Biochemist: A helical tyrosine sits amid this site on GXX44_04550, a bacterial UPF0102 protein, and we have a nanobody facing it.

Target: MKNKRALGNLGEKKALEYLRNLGYDILAVNFYSQRGEIDIIAEDKGTLSFVEVKTRTGKKFGDPEESITLKKRERIVRTALYYLHSRGWPRLSCRFDVLTVKIDPKTGDTEFNLTRDAFQLEGDTYRYVG

Starting nanobody: QVQLVESGGGLAKPGGSLRLSCVATGTTVTPAAMGWYRQAPGKDRELVAEIFRGGLTRYADSVKGRFTISRDDAKNAVYLQMSDLKSEDTAVYYCNIEIVSVAVNSADSDDYWGQGTRVTVSS

Structural biologist: That is the target's Tyr82, numbering each chain sequentially rather than by antibody convention. Every structure and shift in binding here comes from prediction, not measurement.

Biochemist: What does the nanobody's p.Val100Ile do, in CDR3?

Structural biologist: Computed binding holds about level, so the starting design remains the running best. Either side chain lies against the target's Tyr82 and His85, and the extra carbon apparently adds little.

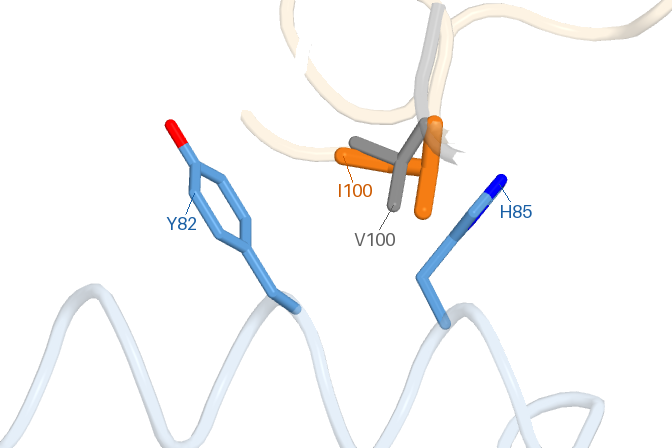
p.Val100Ile beside target Tyr82 and His85, with the old side chain gray, the new orange and the target blue. Dashes in these pictures mark polar contacts in a single prediction; the text follows the consensus of the predictions, so the two can differ.

Biochemist: And p.Thr57Arg in CDR2 with p.Asn105Val in CDR3?

Structural biologist: The modelled interface deteriorates sharply. Both positions keep their backbone pairing but lose other hydrogen bonds: 57 to the target's Arg127 backbone, 105 to its Val29 and Asn30 backbone. Valine's side chain cannot hydrogen-bond, though neither change can be blamed alone.

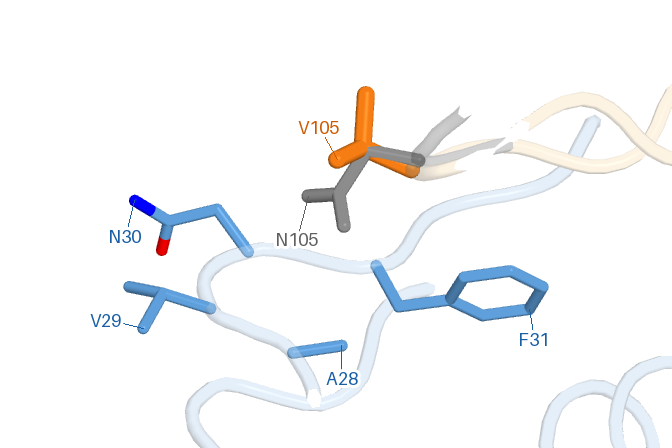
p.Asn105Val beside target Ala28 through Phe31.

Biochemist: What about p.Ala107Tyr in CDR3?

Structural biologist: Computed binding goes down. The ring retains alanine's contacts with target Phe31 and Tyr82 and adds Tyr83 and Ser86, but the nanobody's Val100 and Ser109 each lose a contact. The bulk probably displaces its neighbours.

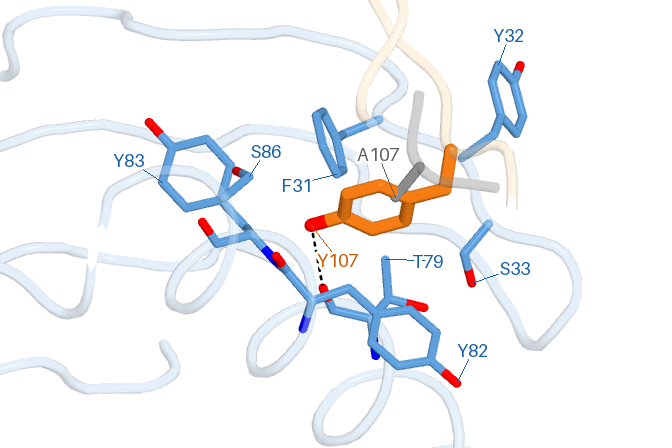
p.Ala107Tyr among target Phe31, Tyr82, Tyr83 and Ser86.

Biochemist: Suppose p.Asn105Val comes with p.Ser106Arg.

Structural biologist: The modelled interface deteriorates. Arginine rests on target Tyr32 as serine does, while valine again forfeits the hydrogen bonds to target Val29 and Asn30, a possible cause.

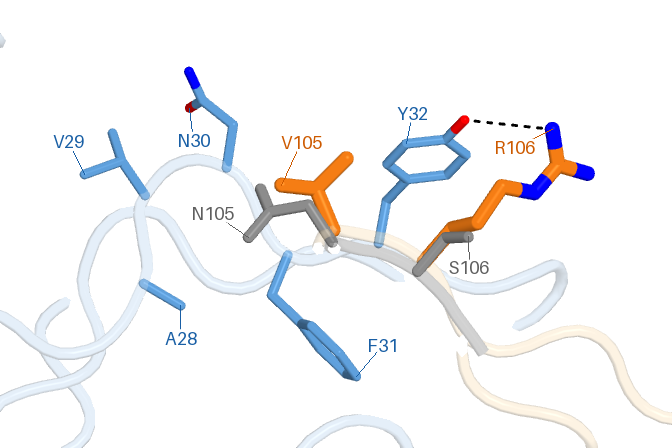
p.Asn105Val and p.Ser106Arg beside target Ala28 through Tyr32.

Biochemist: How do p.Ala32Gly and p.Ala33Tyr in CDR1 fare with p.Gly54Asp in CDR2?

Structural biologist: Computed binding goes down steeply. Originally these positions meet the target's His85, graze its Arg78, and brush its Trp89 and Tyr128, respectively. The variant cannot be placed reliably, so no contacts explain the drop.

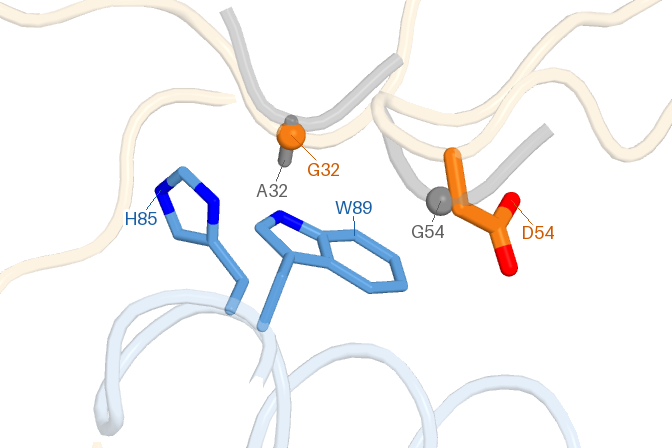
p.Gly54Asp and p.Ala32Gly near target His85 and Trp89.

Biochemist: Then p.Leu56Tyr in CDR2 with p.Ala107Thr?

Structural biologist: The modelled interface deteriorates. Leucine nestles among target Leu81, Leu121, Tyr126, Arg127 and Tyr128; tyrosine trades Tyr126 and Arg127 for Trp89 and Glu122. Threonine loses alanine's contact with target Tyr82. Either replacement may be too large.

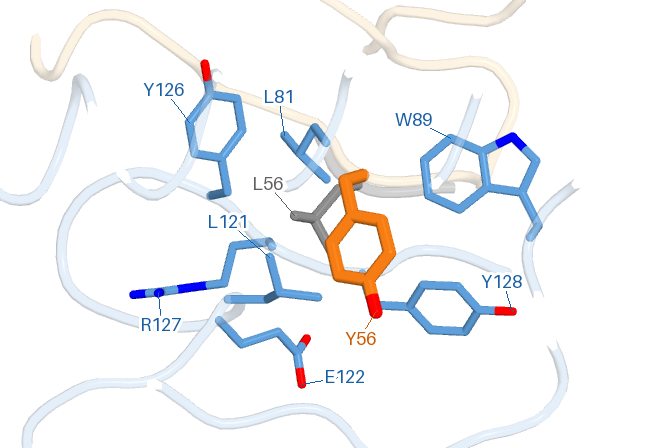
p.Leu56Tyr near target Leu81, Trp89, Leu121 and Tyr126.

Biochemist: What happens with p.Ala33Phe and p.Ser106Arg?

Structural biologist: Computed binding goes up, and both enter the running best. Where alanine only grazes target Arg78, phenylalanine presses against Arg78, Leu81, Tyr82 and Tyr126, seemingly filling a largely hydrophobic hollow. Arginine only skims target Phe31 and Tyr32. The contacts point toward the ring, but this trial cannot separate the two.

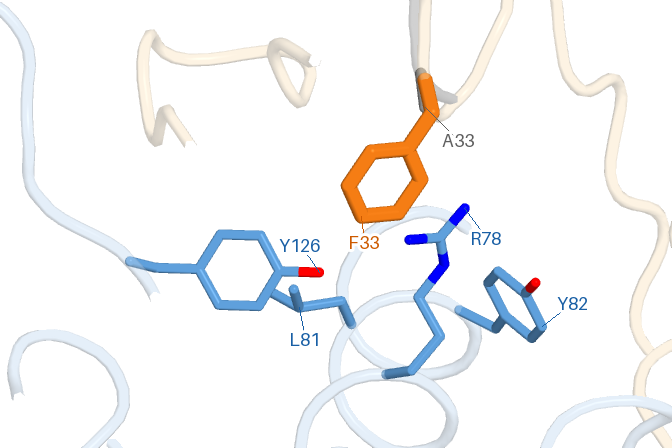
p.Ala33Phe among target Arg78, Leu81, Tyr82 and Tyr126.

Biochemist: On that background, p.Arg53Ser in CDR2?

Structural biologist: The modelled interface improves, so serine joins the running best. Arginine leans on target His85 and has a backbone-mediated hydrogen bond with Trp89; serine instead hydrogen-bonds to His85. A short polar group may suit the histidine better than a long, flexible cation.

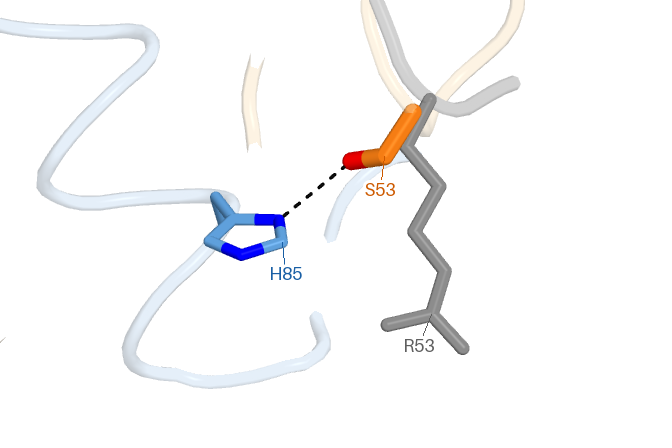
p.Arg53Ser beside target His85.

Biochemist: How about p.Ala32Gly with p.Arg106Glu?

Structural biologist: Down goes computed binding. Glycine lacks the methyl that rests on target His85, and may loosen the loop. Position 106 lies against target Tyr32 with either charge, so its contacts reveal little.

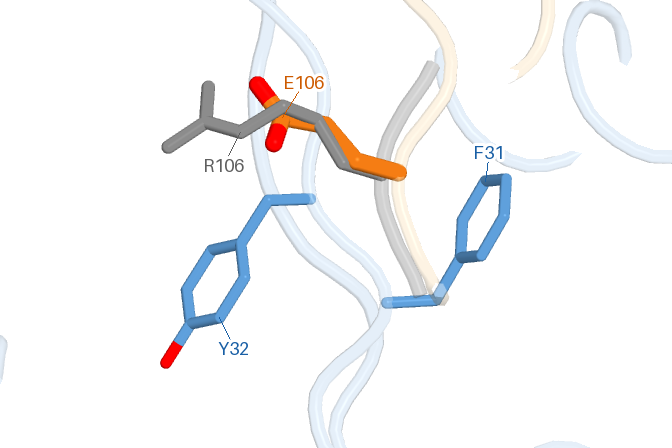
p.Arg106Glu beside target Phe31 and Tyr32.

Biochemist: Take p.Phe52Ala in CDR2 with p.Val100Tyr and p.Asn105Gln.

Structural biologist: The modelled interface deteriorates badly. Phenylalanine covers target Leu81 and His85, whereas alanine hardly reaches Leu81. The other two replacements preserve their positions' contacts, although the nanobody's Glu98 stops packing against target Tyr82. The missing ring is a plausible but unproven cause.

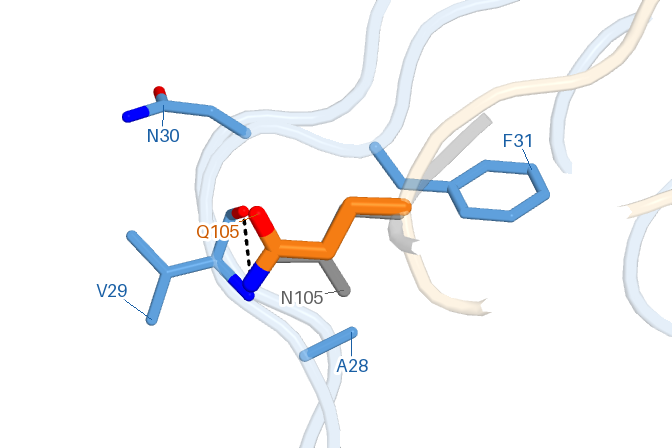
p.Asn105Gln beside target Ala28 through Phe31.

Biochemist: And p.Phe33Leu alone?

Structural biologist: Computed binding goes down. Leucine loses target Leu81, Tyr82 and Tyr126 and only brushes Arg78. This isolates position 33, and suggests that the hollow needs a ring's reach and flat face as well as hydrophobicity.

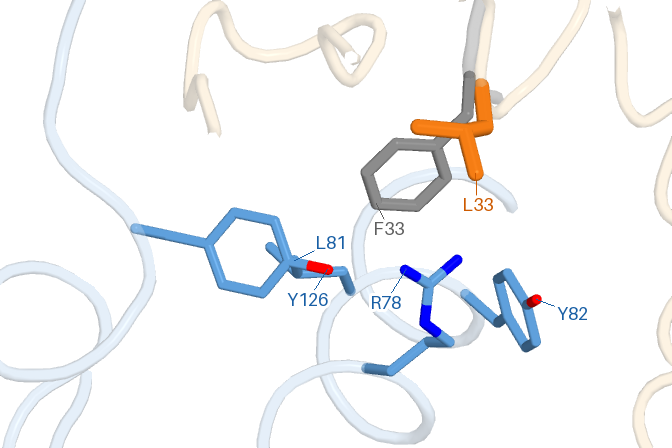
p.Phe33Leu among target Arg78, Leu81, Tyr82 and Tyr126.

Biochemist: What comes of p.Phe52Leu with p.Leu56His?

Structural biologist: They make the modelled interface deteriorate. Position 52 leaves target His85 for Trp89 and Tyr126, while the more polar histidine at 56 lets go of target Leu81 and Leu121. CDR2 also loses hydrogen bonds to the target's Arg127 and Val129 backbone, suggesting a poorer seat.

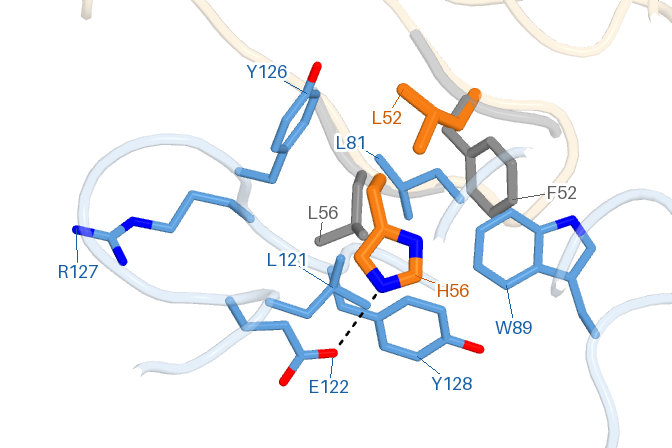
p.Leu56His and p.Phe52Leu near target Leu81, Trp89, Leu121 and Tyr126.

Biochemist: Now p.Thr57Arg, p.Val104Gly and p.Asn105Val together?

Structural biologist: Computed binding goes up, and all three pass into the running best. Arginine keeps the backbone pairing with target Arg127 and moves the other hydrogen bond to Tyr128's backbone. Valine at 105 gives up the bond to target Val29 but now lies along Asn30, Phe31 and Tyr32. Position 104, previously without lasting contact, grazes target Phe31.

Two of these changes fared badly as a pair earlier. Glycine's flexibility may let its neighbour settle, but the background differs too, so the credit is uncertain.

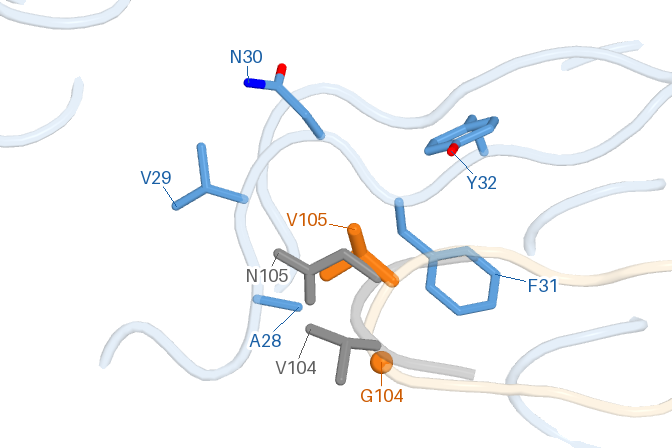
p.Asn105Val and p.Val104Gly beside target Ala28 through Tyr32.

Biochemist: What of p.Arg58Asn in CDR2 with p.Ser109Leu in CDR3?

Structural biologist: Computed binding is essentially unchanged, and the running best stands. Asparagine still touches target Thr125 and Tyr126 but loses the salt bridge to Glu74. Leucine trades serine's side-chain hydrogen bond to target Gln34 for packing along Ser33, Gln34 and Arg35. Gains and losses may cancel.

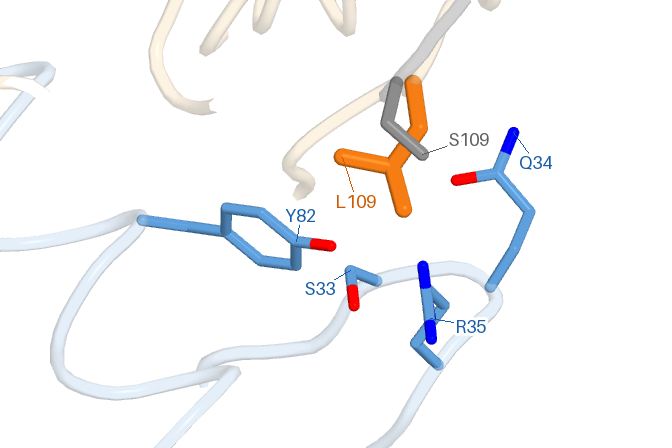
p.Ser109Leu beside target Ser33, Gln34, Arg35 and Tyr82.

Biochemist: And p.Leu56Thr, p.Arg58Thr and p.Val105Ser?

Structural biologist: With those, the modelled interface deteriorates. Position 56 keeps only a glancing touch on target Tyr126, 58 has no stable partner, and 105 retains just its backbone pairing with target Tyr32. These small polar residues probably bury too little surface.

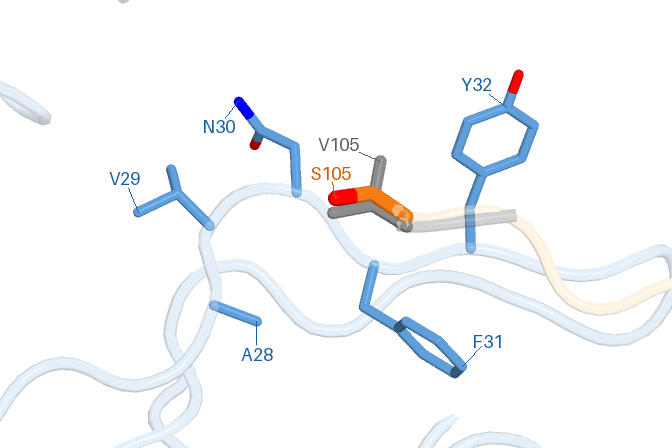
p.Val105Ser beside target Ala28 through Tyr32.

Biochemist: How about p.Arg57Ile, p.Arg58Tyr and p.Ser109Phe?

Structural biologist: Computed binding goes down. Position 57 pairs with target Val129 instead of Arg127, and 58 leaves Glu74, Thr125 and Tyr126 for Arg127 and Tyr128, as though the target's loop slips by two residues. Phenylalanine packs along target Gln34, Arg35 and Tyr82 but lacks serine's hydroxyl.

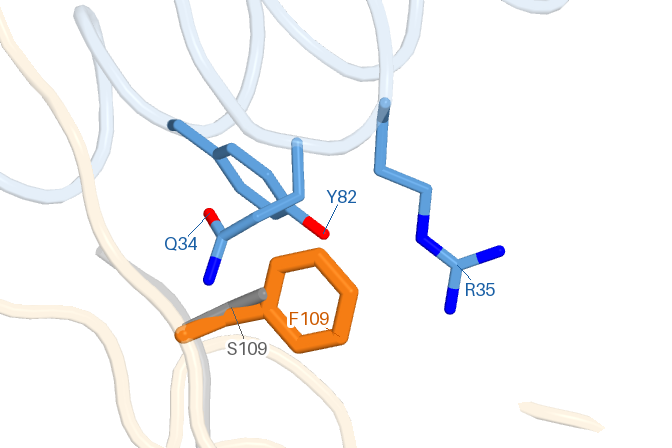
p.Ser109Phe beside target Gln34, Arg35 and Tyr82.

Biochemist: Which design is best overall?

Structural biologist: The one carrying p.Ala33Phe, p.Arg53Ser, p.Thr57Arg, p.Val104Gly, p.Asn105Val and p.Ser106Arg. Its computed binding is far above the start's, with a confidently modelled interface.

Its sequence: QVQLVESGGGLAKPGGSLRLSCVATGTTVTPAFMGWYRQAPGKDRELVAEIFSGGLRRYADSVKGRFTISRDDAKNAVYLQMSDLKSEDTAVYYCNIEIVSVAGVRADSDDYWGQGTRVTVSS

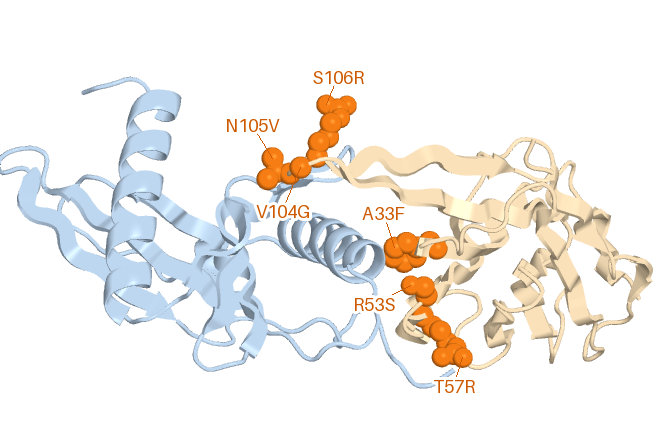
The final complex, target pale blue and nanobody pale orange, with changed side chains as orange spheres.

Biochemist: So what does this target want?

Structural biologist: Against its helix, the predictions favor phenylalanine at nanobody position 33 and a small hydrogen-bonding serine at 53, the choices best supported by single changes. They also favor keeping Phe52 over target Leu81 and His85, and Leu56 between helix and loop. The nanobody's Glu50 and Glu98, never varied, form salt bridges with target Arg78, and Glu98 also with Arg35.

Backbone pairing holds the edges: nanobody 57 with target Arg127, and 105 and 107 with target Tyr32. Arginine at 57 and valine at 105 are favored only in the later design, alongside Gly104. Avoid bulk at 107, and be wary of shrinking 32 or 52, or of polar residues at 56, though those last three appear only in combined changes.